Engineer: The target is a DUF4402 domain-containing protein from Flavobacterium, possibly just one domain of it: MKKTTLLKILFLAVFSNILGAQGIVKATARSTASATIVTPIKIAKNSDLNFGTFVAKGGVGNVVLGAGNTGSRKGSSNITMASESEKVAAAVFTVTGQGDAAYSITFLTNDILVYNGSESMVVDEFTTSASKVLSDGMEIVYLGATVHVSAVQAVGAYTNLGSGIEVVVNYN

The starting nanobody, numbered sequentially along its chain: EVQLVESGGGQVETGGSLRLSCQASGSISSIYYMAWFRQRPGKEREFVATIRIKGGSTTYGSSVKGRFTISRDNAKSTVYLQMNSLKPEDTAVYYCYAIMRGSGSWGQGTQVTVSS

In silico complex, binder last:
């Protein structure tokens, strides 16, 4: 047997051990990644706000329409509500989105005007029934307001000329 | 107790421009909206434009949209009506109107005459 052959085998074994220590020239780290896609939040009008019919008996007054499905309204002392047959209603909207997500609801302005020719009334003090939390991706929202009547308000039908009450919803 | 003074009316040829001004005084903090109305010969007073004092949102009558612009200078308590591309049918007395909760105040009016 050649002693040089045994020395070559031993030398190769040592080199193999040195080559196995490559950890010094390489470092590794890990990160996780995540993403979430949600249902877009939307709002749609189901029906319009309607204060119904009332009589103003002089003096400045108002009518408050509640944010509910019953069409409840309350007039100042100089206002007489016409008994029924009218379409008193809060505005109704449907909010749709993700599961039970929380959301915000805001008005773009806090008042609007309604007109009959050159006559006008301010509508303000908007209220909502919004819980601001969706239930199974949805909520029905009622919207109430207050209309202000002047001391000498012309009789007739009043409606808005612009975009009306504009409502915006967003996820929190 | 809001007083309004209009100015800037006059005569102009078809296609011309005028700028009306309305300065408010008195209880001006109670004003929600300022508006322009006009009364054409033989017609009832009609809506022209309105501006919300807080926030500045505007609404226009269909016959003037795209030609007229309402604007405000709250520091001067003044609103303006820029009238471009004037037509003979724009001939009217133009009134400024201040809108408060349950009340309103009219200005005296200013004559605009658009000749052919």
């Amino acid at each position: 047997m050649k002693k040089t052959t045994l020395l070559k085998i031993l030398f190769l074994a040592v080199f193999s051990n040195i080559l196995g220590a490559q950890g010094i020239v390489k470092a590794t780290a890990r990160s996780t990644a995540s993403a979430t896609i949600v249902t877009p939040i939307k709002i749609a009008k189901n029906s319009d706000l309607n204060f119904g019919t009332f009589v103003a008996k002089g003096g400045v007054g108002n009518v408050v329409l509640g944010a509910g499905n019953t069409g409840s309204r309350k007039g100042s002392s100089n206002i007489t509500m016409a008994s029924e047959s009218e379409k008193v209603a809060a505005a109704v909207f449907t909010v749709t989105g993700q599961g039970d997500a929380a959301y915000s609801i805001t008005f773009l302005t806090n008042d609007i005007l309604v007109y009959n020719g050159s006559e006008s009334m301010v509508v303000d003090e908007f209220t909502t029934s919004a819980s601001k939390v969706l239930s199974d991706g949805m909520e029905i929202v009622y919207l109430g307001a207050t209309v202000h009547v002047s001391a000498v308000q012309a009789v007739g039908a009043y409606t808005n000329l612009g975009s009306g009450i504009e409502v915006v919803v967003n996820y929190n | 107790e809001v007083q309004l003074v209009e100015s800037g009316g006059g005569q102009v040829e078809t296609g011309g421009s005028l700028r009306l001004s309305c300065q408010a005084s008195g209880s001006i903090s109670s004003i929600y909206y300022m508006a322009w109305f006009r009364q054409r010969p033989g017609k009832e007073r009609e809506f022209v434009a309105t501006i919300r004092i807080k926030g500045g949102s505007t609404t226009y009558g269909s016959s003037v949209k795209g030609r007229f612009t309402i604007s405000r200078d709250n520091a001067k308590s003044t609103v303006y009506l820029q009238m471009n591309s004037l037509k003979p049918e724009d001939t009217a007395v133009y009134y400024c109107y201040a809108i408060m909760r349950g009340s309103g105040s009219w200005g005296q009016g200013t004559q605009v005459t658009v000749s052919s």

Analyst: All structures and outcomes here are computed rather than measured, so every statement about binding is a prediction.

Engineer: With the starting nanobody as the reference, what does proline in place of Ile99 in CDR3 do?

Analyst: It ranks far lower. In the reference, Ile99 rests against Leu113 on a target strand, a natural pairing of hydrophobic side chains. The candidate has no reliable placement on the target. Proline has less reach and restricts the backbone, so it may both lose that contact and distort the loop.

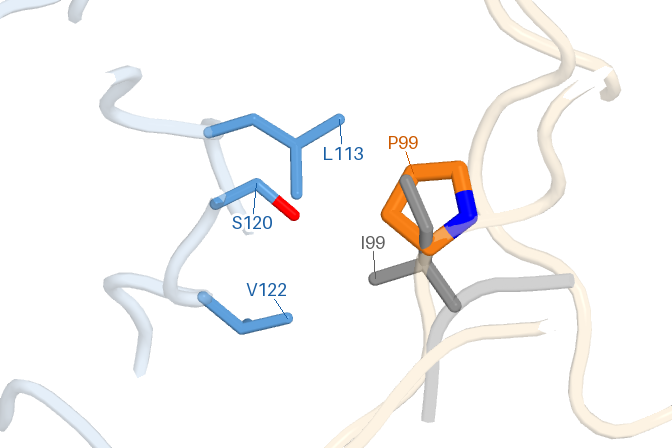
Proline in place of Ile99 near target Leu113, Ser120 and Val122, with the old side chain gray, the new one orange and target residues blue. Dashes in these pictures mark polar contacts in a single prediction; a bond that most other predictions lack is treated as absent in the text.

Engineer: What about methionine in place of Tyr33, in CDR1?

Analyst: The calculation strongly disfavors it. Tyr33 hydrogen bonds to both the side chain and backbone of the target's Asp111, and lies against its Ile112 and Leu113. Methionine is hydrophobic but has neither a flat ring nor a hydroxyl. Its contacts are uncertain, though it probably cannot fill both roles.

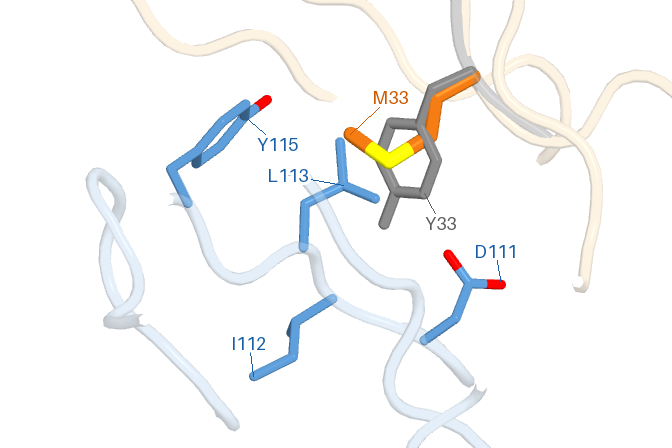
Methionine in place of Tyr33, overlaid on the reference pose, with target Asp111, Ile112, Leu113 and Tyr115.

Engineer: Next door, how does phenylalanine in place of Tyr32 fare?

Analyst: It is expected to hurt. The binder's Tyr32 touches target Asp111 and Val122 and hydrogen bonds to Asp124. Phenylalanine keeps the ring but drops the hydroxyl, perhaps leaving a bulky group beside acidic residues with no bond to compensate. The candidate's pose is too uncertain to confirm that.

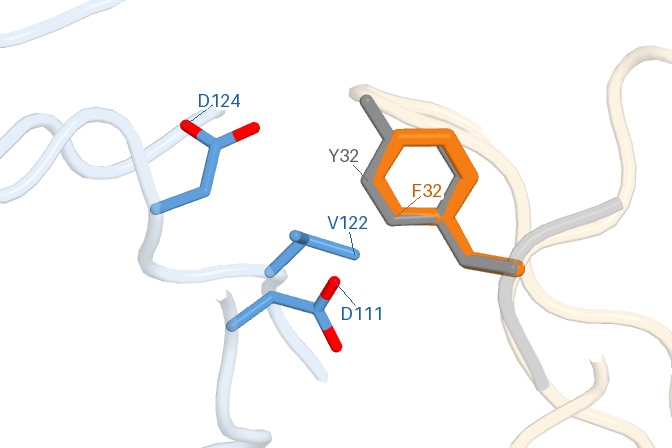
Phenylalanine in place of Tyr32, with target Asp111, Val122 and Asp124.

Engineer: And aspartate in place of Tyr33?

Analyst: That swap is predicted to impair binding severely, and no dependable pose emerges. It removes the ring that meets target Ile112 and Leu113. It also puts a negative charge where tyrosine bonds to the target's Asp111, so repulsion may add to the loss.

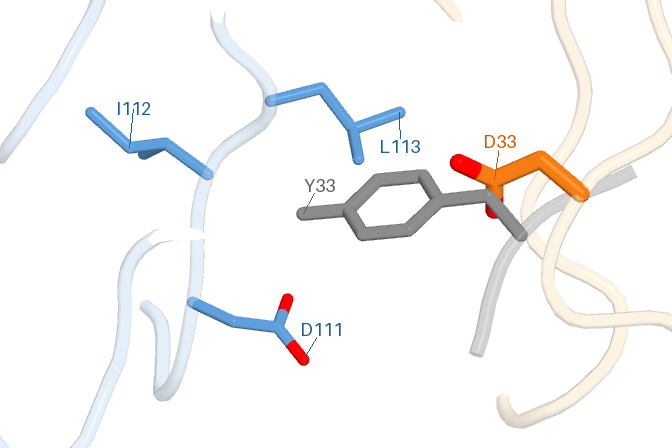
Aspartate in place of Tyr33, with target Asp111, Ile112 and Leu113.

Engineer: Suppose the ring stays, with phenylalanine in place of Tyr33?

Analyst: This candidate also ranks far lower. Only the hydroxyl is gone, yet the nanobody no longer has a well-defined position on the target. I infer that hydrogen bonding to the target's Asp111 is central, and that a ring against Ile112 and Leu113 is not enough.

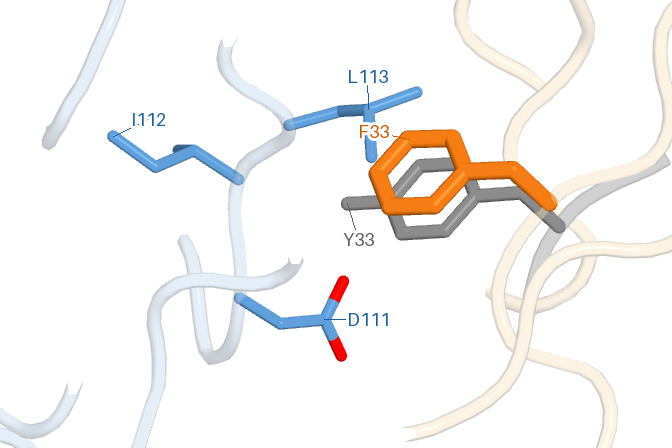
Phenylalanine in place of Tyr33, with target Asp111, Ile112 and Leu113.

Engineer: In CDR2, what comes of asparagine in place of Arg52?

Analyst: The calculation disfavors it. Arg52 lies along Thr109 in a target loop and forms a salt bridge with Asp111. Asparagine is neutral and much shorter, so it cannot make that bridge and probably falls short of the loop. Its actual placement is unresolved.

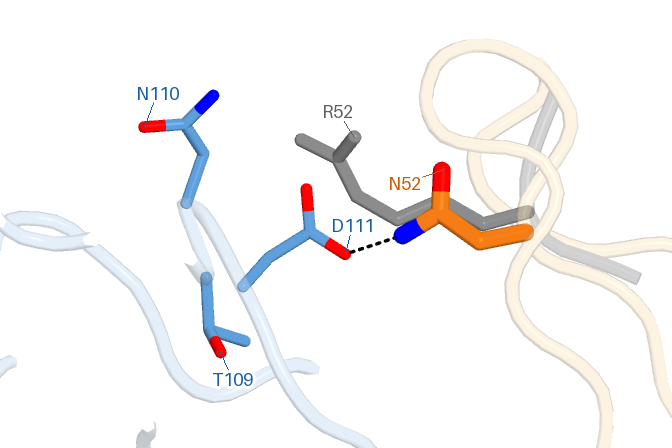
Asparagine in place of Arg52, with target Thr109, Asn110 and Asp111.

Engineer: How about tryptophan in place of Tyr32, together with serine in place of Thr50 in CDR2?

Analyst: The pair is expected to hurt badly. Tryptophan may crowd the space that Tyr32 occupies by target Asp111, Val122 and Asp124. The binder's Thr50 only grazes target Leu113 and Tyr115, and serine removes a methyl group there. With two swaps and no trustworthy pose, I cannot assign the loss to either.

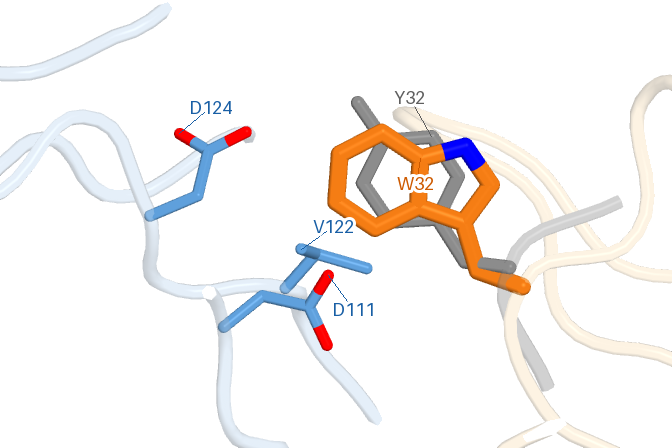
Tryptophan in place of Tyr32, with target Asp111, Val122 and Asp124.

Engineer: In CDR3, what happens with glutamate in place of Arg101 and aspartate in place of Gly102?

Analyst: Together they are strongly disfavored, and the docking becomes uncertain. Arg101 forms salt bridges with target Asp124 and Glu125 and leans on His148. Gly102 skims the target's Val60 and the stretch from His148 to Ala151. Two new negative charges near an acidic patch would plausibly be repelled, although their separate effects are unknown.

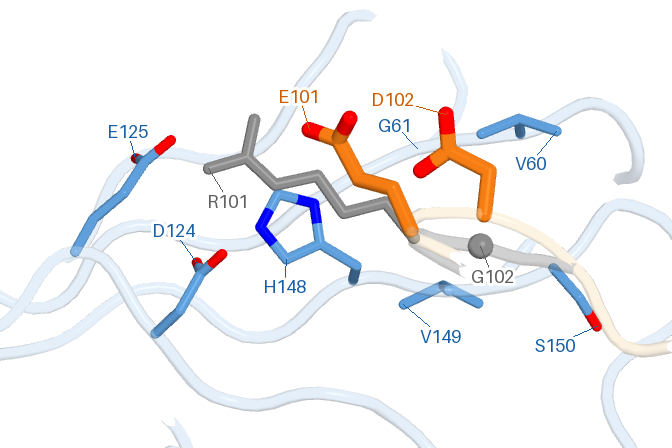
Glutamate in place of Arg101 and aspartate in place of Gly102, overlaid on the reference pose, with target Val60, Asp124, Glu125 and His148 to Ser150.

Engineer: Would asparagine in place of Tyr33 behave differently from the other swaps there?

Analyst: No, it too ranks far lower, without a settled pose. Asparagine can donate hydrogen bonds, but it is probably too short to reach the target's Asp111 as tyrosine does, and offers little to Ile112 and Leu113. The position seems to need a ring and a polar tip together.

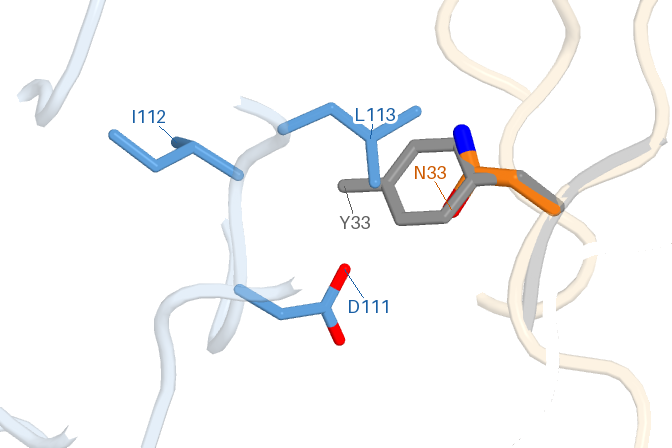
Asparagine in place of Tyr33, overlaid on the reference pose, with target Asp111, Ile112 and Leu113.

Engineer: What does lysine in place of Arg52 give?

Analyst: It is predicted to impair binding sharply, even though the charge is kept. Arginine's flat guanidinium group can offer several hydrogen bonds to target Asp111 while the side chain rests on Thr109, a geometry lysine may not match. The pose is unreliable, and the contacts do not explain why lysine fares worse than asparagine.

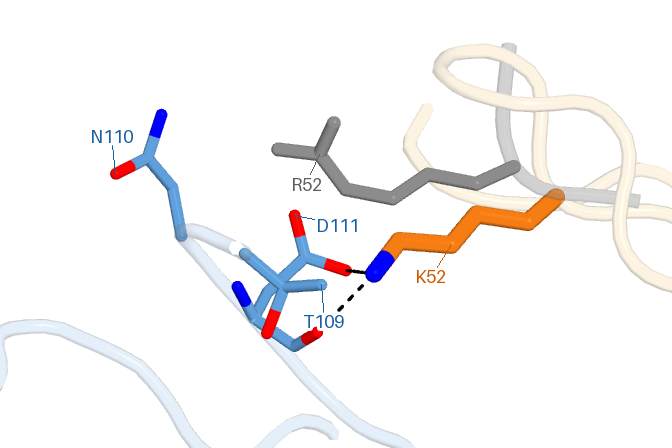
Lysine in place of Arg52, with target Thr109, Asn110 and Asp111.

Engineer: Take phenylalanine in place of Tyr97, at the base of CDR3, with alanine in place of Arg101. How does that compare?

Analyst: It ranks far below the reference and cannot be placed with confidence. Tyr97 only brushes the target's Ser120, whereas alanine at 101 gives up the charge and reach that engage target Asp124, Glu125 and His148. That looks the likelier cause, but neither swap is isolated.

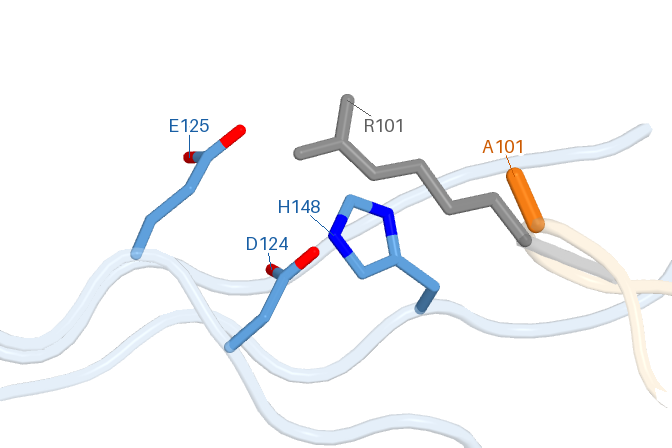
Alanine in place of Arg101, overlaid on the reference pose, with target Asp124, Glu125 and His148.

Engineer: What about tyrosine in place of Gly102?

Analyst: This swap is expected to hurt. Glycine sits just within reach of target Val60 and His148 to Ala151, and there may be too little room for a large ring. That remains an inference, because the candidate's contacts are not well defined.

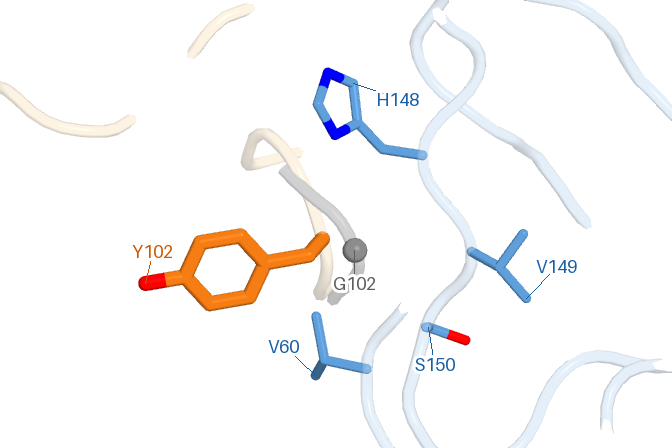
Tyrosine in place of Gly102, with target Val60, His148, Val149 and Ser150.

Engineer: And alanine in place of Gly102?

Analyst: The calculation favors it, and this candidate becomes the reference. Alanine makes the same faint contacts as glycine, with target Val60 and His148 to Ala151, so no new partner explains the gain. A methyl group may fill a small gap or steady CDR3 without the bulk of tyrosine.

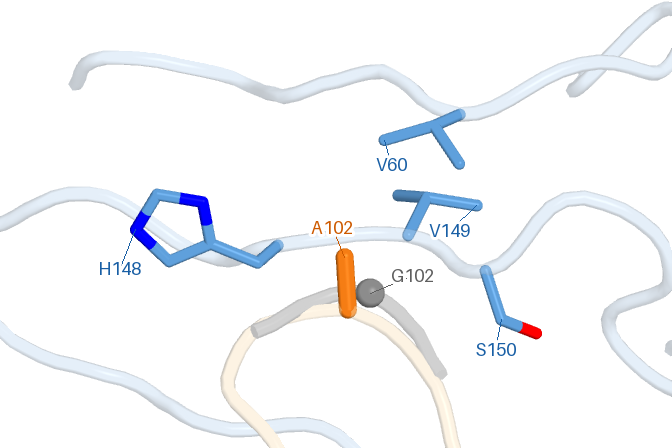
Alanine in place of Gly102, with target Val60, His148, Val149 and Ser150.

Engineer: With Ala102 carried forward, what do leucine in place of Tyr32 and lysine in place of Arg101 do?

Analyst: The pair is predicted to improve binding, so both swaps enter the reference. Leu32 keeps the contact with target Val122 but gives up tyrosine's contact with Asp111 and hydrogen bond to Asp124. Lys101 still forms a salt bridge with target Asp124 and rests on His148. It loses arginine's bridge to Glu125, along with the hydrogen bond to His148 seen in the Ala102 reference.

Those losses do not explain a gain, and neither swap can take the credit alone. Leucine may simply suit the target's valine better than an aromatic ring does. Evidently the hydroxyl at 32 is dispensable in this combination.

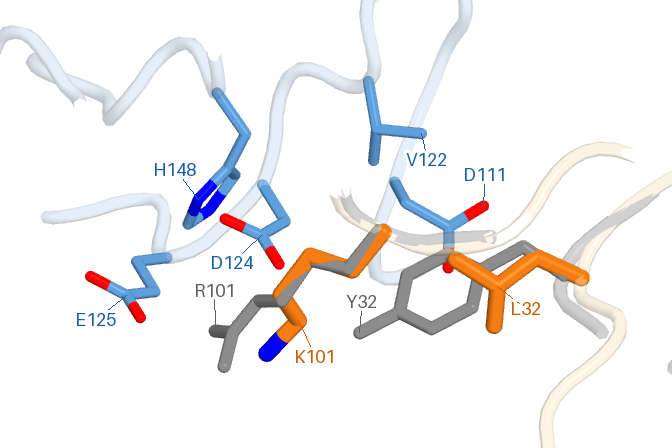
Leucine in place of Tyr32 and lysine in place of Arg101, with target Asp111, Val122, Asp124, Glu125 and His148.

Engineer: From there, how about histidine in place of Lys101 and glycine in place of Ala102?

Analyst: That candidate is heavily disfavored, with no credible pose. Histidine is shorter than lysine and mostly uncharged at neutral pH, so the salt bridge to target Asp124 is probably lost. Glycine removes the methyl near target Val60 and undoes an earlier gain. Both could contribute.

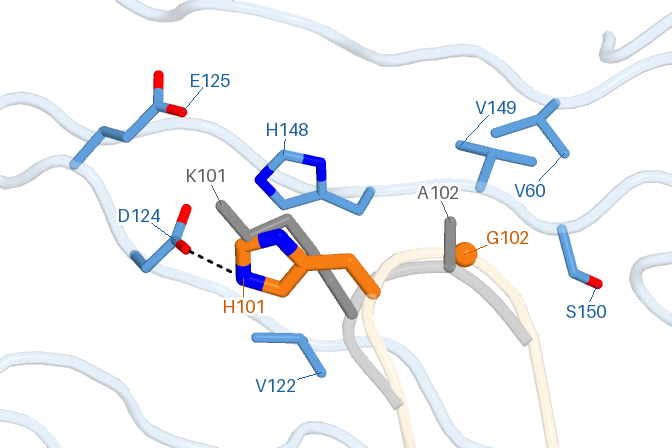
Histidine in place of Lys101 and glycine in place of Ala102, with target Val60, Val122, Asp124, Glu125 and His148 to Ser150.

Engineer: What is the outcome for arginine in place of Tyr33 plus phenylalanine in place of Arg52?

Analyst: It ranks much lower. In the reference both binder residues hold the target's Asp111, one through hydrogen bonds and the other through a salt bridge. The candidate still offers a ring and a positive charge, but at exchanged positions, and its docking is doubtful. Placement appears to matter, though I cannot separate the two effects.

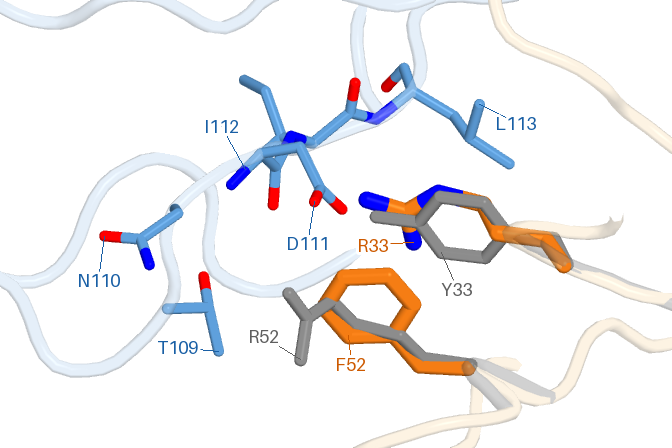
Arginine in place of Tyr33 and phenylalanine in place of Arg52, overlaid on the reference pose, with target Thr109 to Leu113.

Engineer: And threonine in place of Tyr97?

Analyst: It is expected to help, and the swap is kept. Tyr97 has only a glancing contact with the target's Ser120, and threonine has no consistent target contact at all, so the contacts do not account for the gain. A smaller, beta-branched residue may support the base of CDR3 or let its neighbors settle closer.

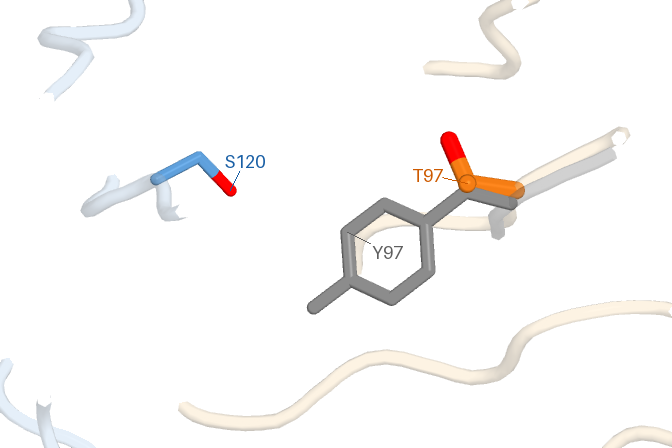
Threonine in place of Tyr97, with target Ser120.

Engineer: Which design comes out best overall?

Analyst: The one carrying Leu32, Thr97, Lys101 and Ala102. It ranks far higher than the start, although its predicted interface is only moderately confident.

Its sequence is: EVQLVESGGGQVETGGSLRLSCQASGSISSILYMAWFRQRPGKEREFVATIRIKGGSTTYGSSVKGRFTISRDNAKSTVYLQMNSLKPEDTAVYYCTAIMKASGSWGQGTQVTVSS

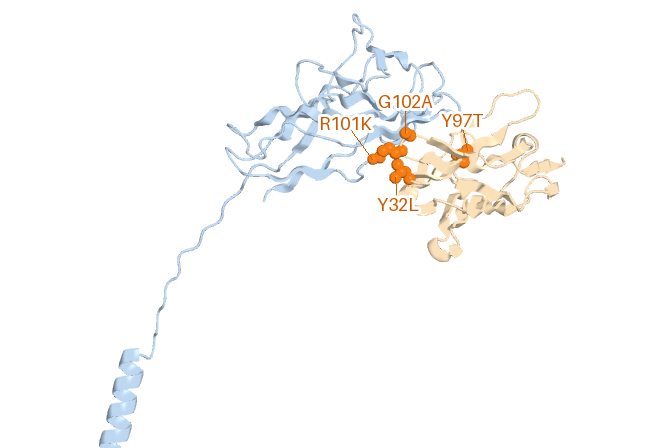
The whole final complex, with the target pale blue, the binder pale orange and the side chains that differ from the start as orange spheres.

Engineer: So what does this target want from a binder?

Analyst: The predictions favor holding the target's Asp111 with both Tyr33 and Arg52, since every replacement tried at either position ranks lower. Tyrosine also covers target Ile112 and Leu113, and arginine reaches Thr109. Along the target's strands, they favor hydrophobic contact, with binder Ile99 on Leu113 and Leu32 on Val122. They also favor a long, positive side chain at binder position 101 for target Asp124 and His148, with lysine supported only in combination with Leu32.

Small residues are preferred nearby: Ala102, which rests on target Val60 in the final model, and Thr97, which needs no direct contact. The rest of the interface is untested by swaps. Binder Phe37, Arg45 and Trp106 meet target Ser118, Phe37 also touches Tyr115, and Phe47 and Thr59 meet Leu161.

The calculation argues against proline at 99, a bulky ring at 102, phenylalanine at 32, and acidic residues facing the target's acidic patches. Even conservative swaps around the target's Asp111, such as phenylalanine at 33 or lysine at 52, are predicted to be costly.